# Designing a minibinder against a bacterial cyclophilin-like domain

The target is a bacterial cyclophilin-like domain-containing protein.

Target sequence: MSRLLALAAVVAADVTLVDAAEPQAKAQDVRIKLTFNGKKVVVKMRDNASSRDLVAQLPMSLKLSDYAGIEKIAYLPKKLSTKGAAAGFDPAVGDVTYYAPWGNLAIFYKDYGFAKGLVPLGRIESGLEALAALRADVTVRVERVSD

Starting binder sequence: NEELRKKVERARDTGLWILEQEGLEEKSESFVKKFSEAIEQLFEENAGDEDKIDDSKLQDVLVEVLSQ

A model of the two together, with the target as the first chain:
């Protein structure tokens, strides 16, 4: 009988100890931040091939612009792997996604419907209002959040 | 209208990407033609009122055309 004892922060599967709690949290607790104009947006990342590819390329600076009044987009310097991704995703307000056909991040600040070609990357935990308030293109710095 | 045109282009490119992922690139020309025709019909049905053409309607058209 195996028992997984996880905990908070960063924990793995166990065979035994579990833990102390911490190895697997690394995969589930990755956060990134976007900074611009003295503001900060914090995103809790999902754990999938696309999100790991993005995080492995950080830090980076991206040009963020508005698309259609419902999302902010930024083109990535390298395409992300979409291995294992479903064909589409239904984003909610605050979702950070990757639009595979064009190779850009798509960050939603208003409702949208199910869309093929979108891969979820993470969800904004804070700062959505500052992002949604942007009226012009802005350079954002994207970095992992240190523990 | 520029904003709507961009949304239509994105939906078209999503469809082309799906065909590529499924190994069906030989259907791309037919898809573009059918998608364009369906978009024209959608515009006519709404009497050119672009406010009534939202992303949900574009996704419905995309799914319908891909299923053909």

Every structure and binding outcome here is a computed prediction, and none is measured.

## Round 1: S28→A

The change removes a hydroxyl from helix 2 of the starting binder, our baseline, which has no reliable placement on the target. S28→A makes predicted binding weaker. The variant cannot be placed reliably either, so contacts offer no explanation, and S28 stays.

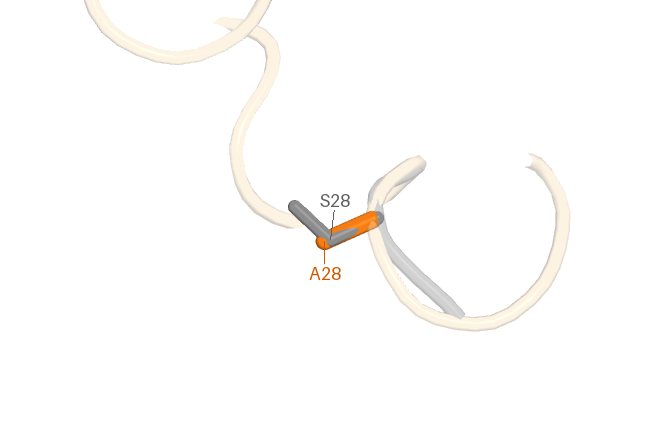
S28→A, with the old side chain gray and the new one orange; target residues, otherwise blue, are too distant to appear. Here and below, any dashes link polar atoms that lie close in one sampled model; only those that persist from model to model count as bonds in the text.

## Round 2: E3→D + D13→W + D55→L

Binder E3 and D13 lie in helix 1 and D55 in helix 3, all without known partners. The binder bearing these changes is predicted to engage the target less tightly than the baseline does. Its position remains uncertain, no single change can be blamed, and all are dropped.

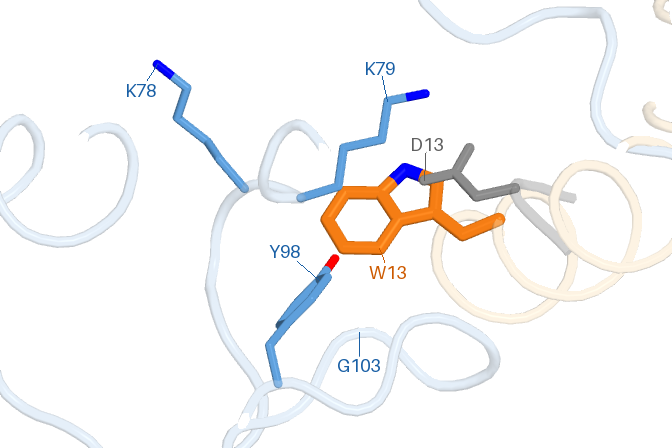
D13→W, with target K78, K79, Y98 and G103.

## Round 3: I18→L

This change shifts a side-chain branch in binder helix 1, where I18 has no established contact. The I18→L variant is expected to bind about on par with the baseline. L18 rests against target K116 without evident benefit, so I18 stays.

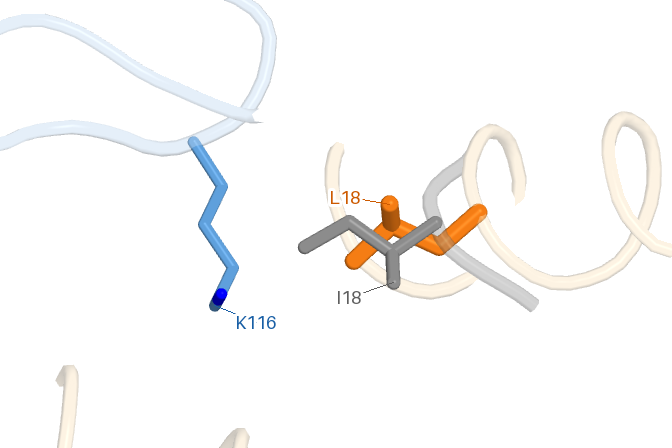
I18→L, with target K116.

## Round 4: V63→D

An acid replaces hydrophobic V63 in binder helix 3, which has no known partner. V63→D makes predicted binding stronger and joins the baseline. The binder now has a defined position, with D63 forming a salt bridge to target K116. Charge pairing may help, but so may simply removing the valine.

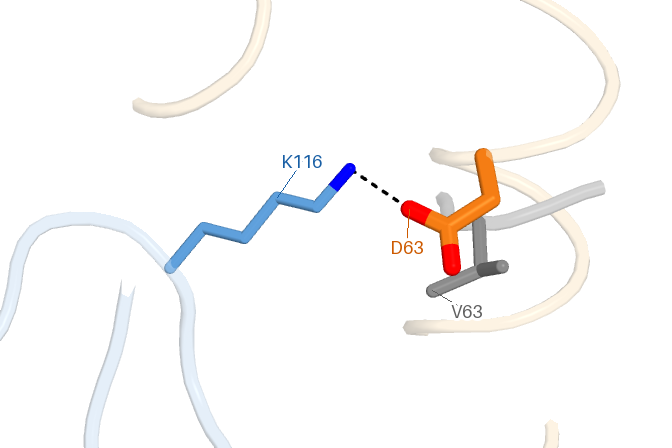
V63→D, with target K116.

## Round 5: K7→E + R10→K + D13→T

In binder helix 1, K7 grazes target Y67, while D13 lies against target W102 and hydrogen-bonds to it. Binder R10 nestles among target Y67, Y99 and W102, with a salt bridge to E71, a backbone hydrogen bond to Y99 and a hydrogen bond to Y112.

The binder bearing these changes is predicted to engage the target far less tightly than the baseline does. It loses its defined position and is discarded. Lysine may be unable to reproduce the bonding of arginine's flat guanidinium group, though any of the changes could be responsible.

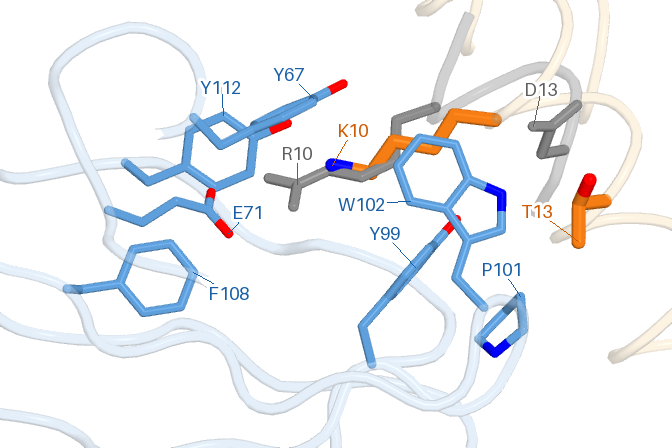
R10→K + D13→T, with target residues including Y67, E71, Y99 and W102.

## Round 6: D55→P

D55, in binder helix 3, leans on target Y112. The D55→P variant is expected to show weaker binding than the baseline. No dependable placement emerges, and D55 stays. Proline removes a charge and restricts the backbone, and either effect might unsettle this particular baseline.

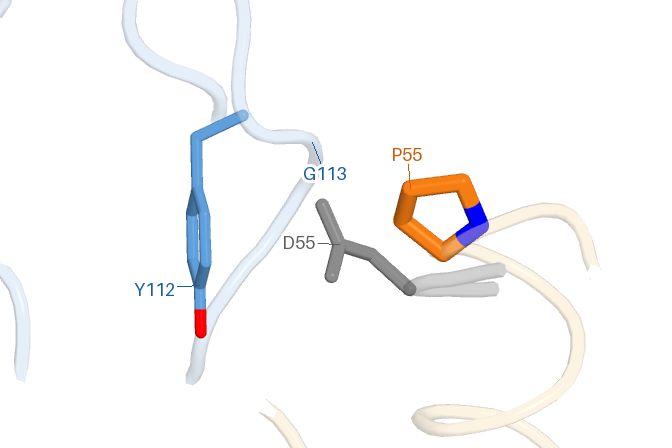
D55→P, with target Y112 and G113.

## Round 7: D63→P

Binder D63 holds the salt bridge to target K116. D63→P leaves predicted binding about the same, and D63 stays. P63 has no lasting partner, while binder E3 gains contact with target A68. Either that compensates, or the gain in round 4 owes more to losing valine than to pairing charges.

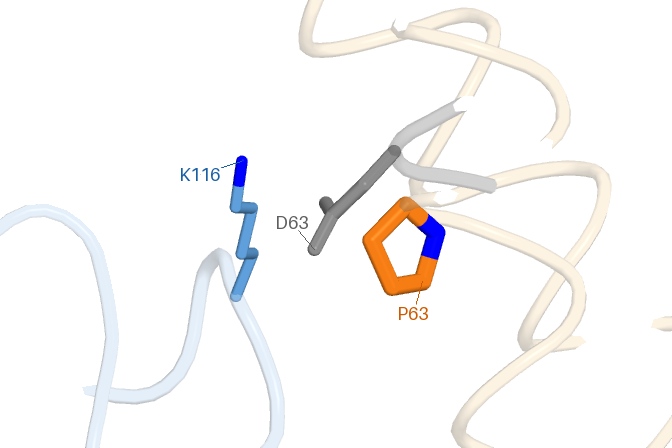
D63→P, with target K116.

## Round 8: K6→Y + D13→W + D55→Y

K6, in binder helix 1, meets target Y67 through packing and a backbone hydrogen bond. Binder D13 bonds to target W102, and binder D55 touches target Y112. The binder bearing these aromatic replacements is expected to engage the target far less tightly than the baseline does. It cannot be placed reliably and is dropped. The rings may crowd the interface, but their effects cannot be separated.

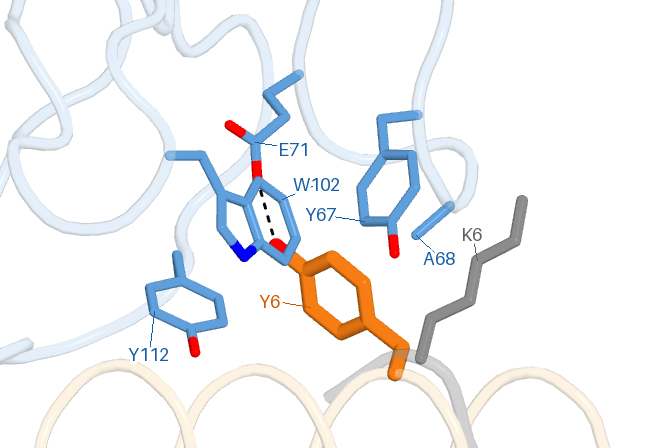
K6→Y, with target Y67, A68, E71, W102 and Y112.

## Round 9: D13→G

This change removes the binder side chain that touches and hydrogen-bonds to target W102. The D13→G variant is predicted to show weaker binding than the baseline. Its placement becomes uncertain, and D13 stays. Losing the carboxylate, a good acceptor for tryptophan's ring NH, is a likely cause, and glycine may also loosen helix 1.

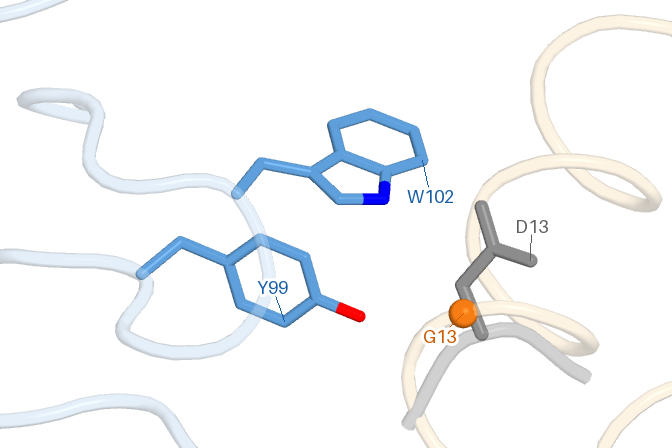
D13→G, with target Y99 and W102.

## Round 10: K7→M

Binder K7 only brushes target Y67. K7→M makes predicted binding stronger and is carried forward. M7 packs against that tyrosine, and hydrogen bonds appear from binder R10 to target Y67 and from binder D55 to target Y112. A flexible, uncharged side chain probably suits this aromatic patch better than lysine does.

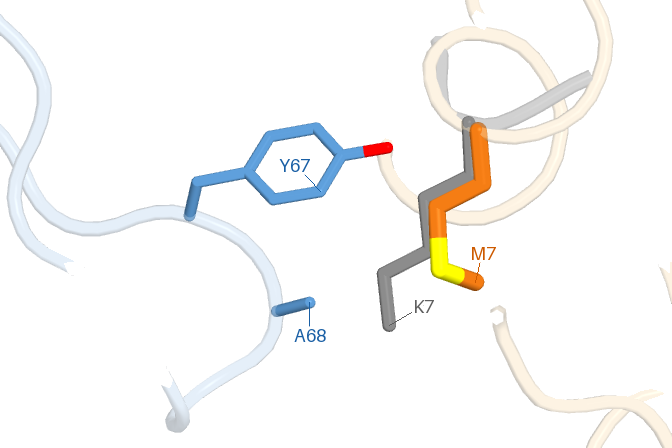
K7→M, with target Y67 and A68.

## Round 11: Q59→N

The change shortens an amide side chain in binder helix 3 that just reaches target Y112. The binder bearing Q59→N is predicted to engage the target about as tightly as the baseline does, so Q59 stays.

Binder N59 and D55 hydrogen-bond to the backbone of target F114 and G113, respectively, and binder K6 regains its contacts with target Y67. However, the hydrogen bonds gained in round 10 disappear, so gains and losses plausibly cancel.

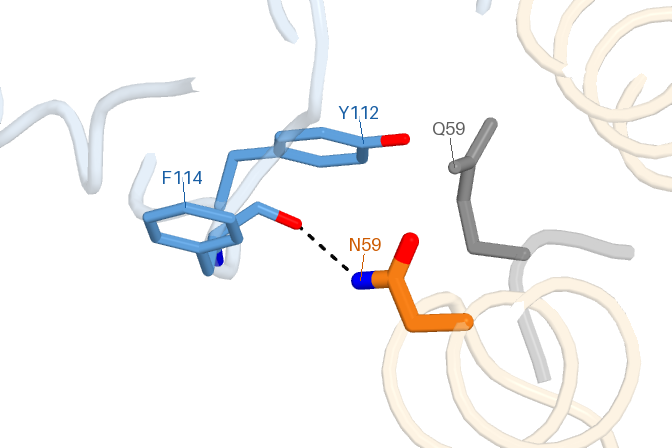
Q59→N, with target Y112 and F114.

## Round 12: E3→A + D55→P + S67→A

Binder E3 in helix 1 and S67 in helix 3 lack persistent partners. Binder D55 hydrogen-bonds to target Y67 and Y112 and rests on the latter. This variant is expected to show stronger binding than the baseline, and all three changes are kept.

Binder A3 and M7 now touch target A68, binder P55 lies against target Y112, and binder A67 has no regular partner. Target Y67 regains its contacts with binder K6 but loses its hydrogen bond to binder R10. Added nonpolar packing may explain the gain, though no change earns individual credit. Since D55→P alone is unfavorable in round 6, its effect either depends on context or is outweighed here.

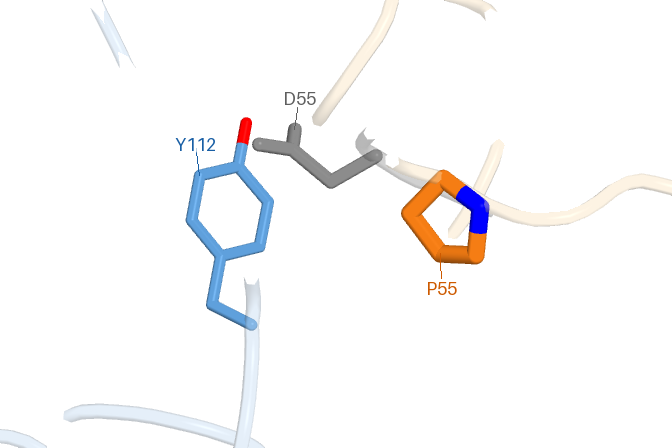
D55→P, with target Y112.

## Round 13: A11→T

A11, in binder helix 1, makes no consistent contact with the target. A11→T makes predicted binding stronger and enters the baseline. T11 has no consistent partner either, so the contacts do not explain the gain.

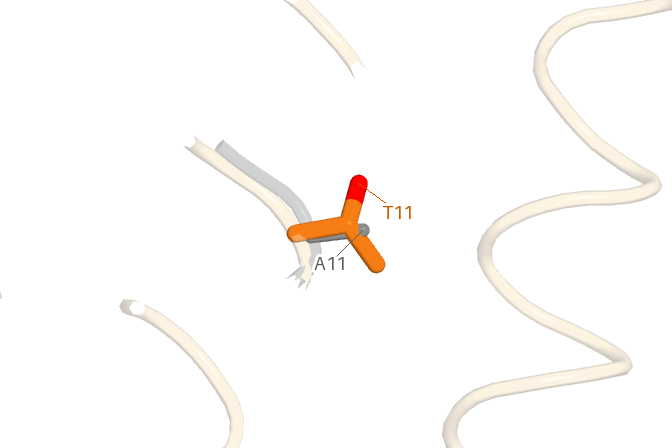
A11→T, with no target residue near enough to draw.

## Round 14: A3→R + R10→M + D63→N

Binder A3 touches target A68. Binder R10 pairs with target E71 amid the aromatic rings, and binder D63 pairs with target K116. The binder bearing these changes is predicted to engage the target far less tightly than the baseline does. It has no trustworthy placement and is rejected. Losing the R10 network is a plausible cause, since methionine cannot form a salt bridge, but that change is not tested alone.

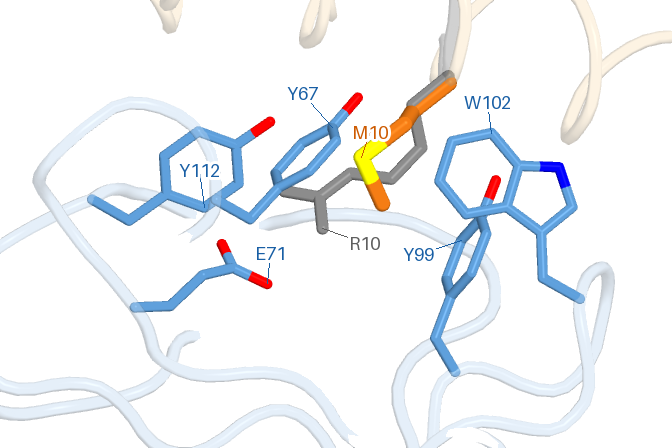
R10→M, overlaid on the baseline's position, with target Y67, E71, Y99, W102 and Y112.

## Round 15: K6→R + D13→E + D63→Y

Binder K6, D13 and D63 contact target Y67, W102 and K116, respectively. This variant is predicted to show far weaker binding than the baseline. Its position is unresolved, and the changes are dropped. The helix 1 changes preserve charge, so side-chain length and shape may matter there, although the bulky tyrosine could also be responsible.

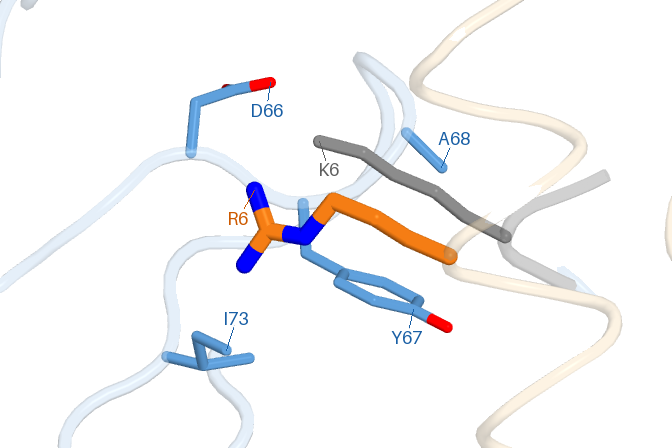
K6→R, with target D66, Y67, A68 and I73.

## Round 16: A3→V

This change enlarges the binder side chain that sits against target A68. A3→V makes essentially no difference to predicted binding. V3 touches the same residue, so the extra bulk apparently adds little, and A3 stays.

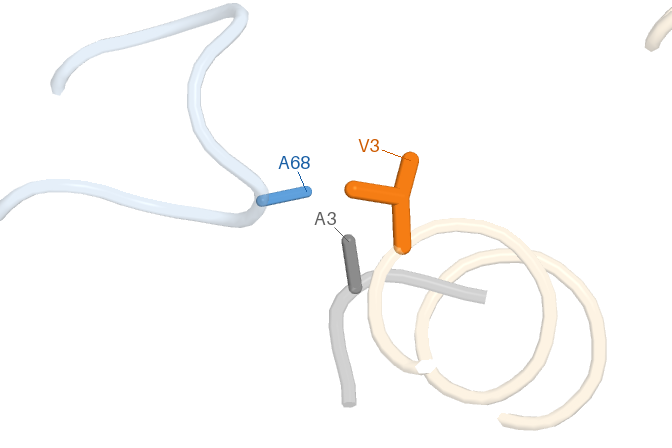
A3→V, with target A68.

## Round 17: D13→M

Binder D13 offers target W102 both packing and a hydrogen bond. The binder bearing D13→M is predicted to engage the target less tightly than the baseline does, so D13 stays. M13 keeps the packing but loses the bond. Together with the glycine result, this suggests that the polar interaction matters.

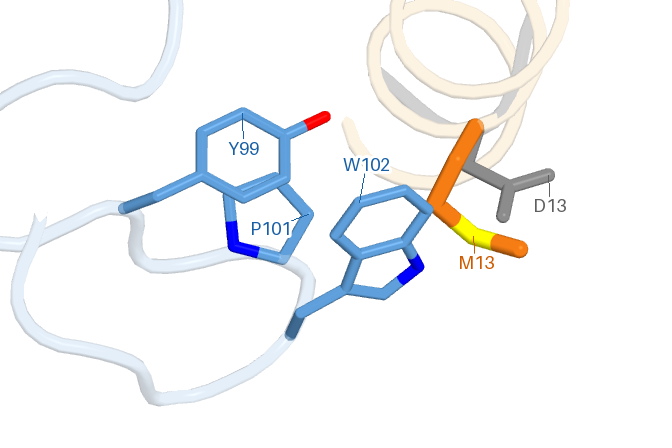
D13→M, with target Y99, P101 and W102.

## Round 18: D63→N

A neutral amide replaces the binder acid that pairs with target K116. The D63→N variant is expected to bind about on par with the baseline, and D63 stays. N63 hydrogen-bonds to the same lysine. As with proline, the salt bridge appears dispensable, which points to the other changes as the cause of the loss in round 14.

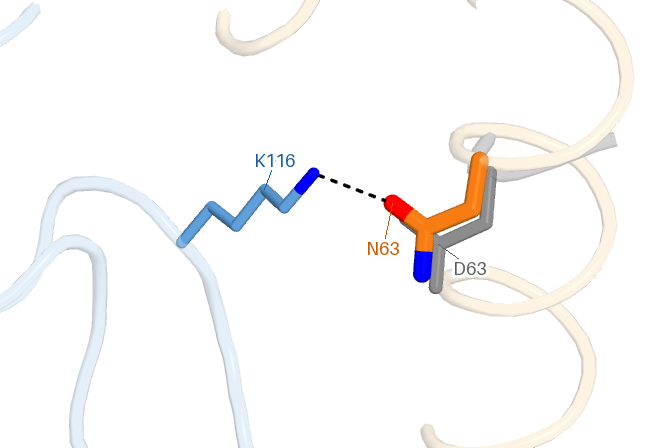
D63→N, with target K116.

## The resulting design

The best design comes from round 13 and carries E3→A + K7→M + A11→T + D55→P + V63→D + S67→A. It is predicted to bind far better than the start, with a confidently modelled interface.

Final binder sequence: NEALRKMVERTRDTGLWILEQEGLEEKSESFVKKFSEAIEQLFEENAGDEDKIDPSKLQDVLDEVLAQ

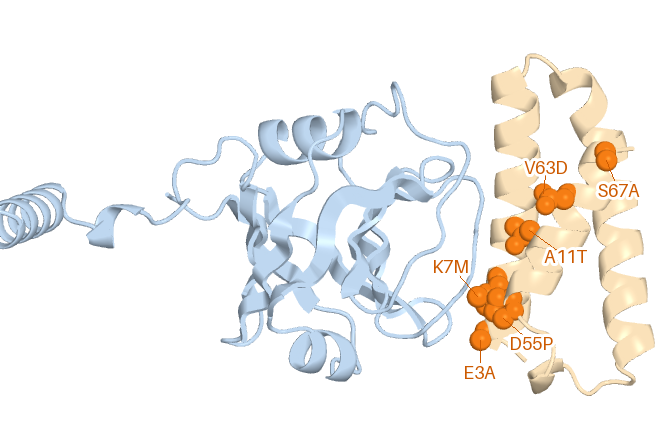
The final complex, with the target pale blue, the binder pale orange and side chains that differ from the start as orange spheres.

## What this target wants

The predictions favor a binder whose helix 1 brings well-fitted polar groups to the target's aromatic surface. Arginine at binder position 10 pairs with target E71 among Y67, Y99 and W102, and aspartate at binder position 13 bonds to target W102. Single changes support the aspartate, whereas the arginine is altered only in combinations.

Around these, the predictions favor methionine at binder position 7, which in the final model lies against target I70 and Y112. Alanine and valine serve about equally at binder position 3, beside target A68. Binder K6 contacts target Y67, binder T14 bonds to target Y99, binder W17 covers target A100 and P101, and binder T14 and I18 touch target K116.

Helix 3 appears more tolerant. Binder Q59 lies along target F114 and A115 and bonds to the K116 backbone, and asparagine does about as well there. Binder position 63, near target K116, accepts aspartate, asparagine or proline, while valine fares worse. Binder P55 rests on target Y112 but is supported only in combination. Threonine is favored at binder position 11 for reasons the contacts do not reveal.

The predictions argue against removing the hydrogen-bond acceptor at binder position 13, adding several bulky rings to the interface at once, and assuming that changes at binder positions 6, 10 and 13 are safe because they preserve charge.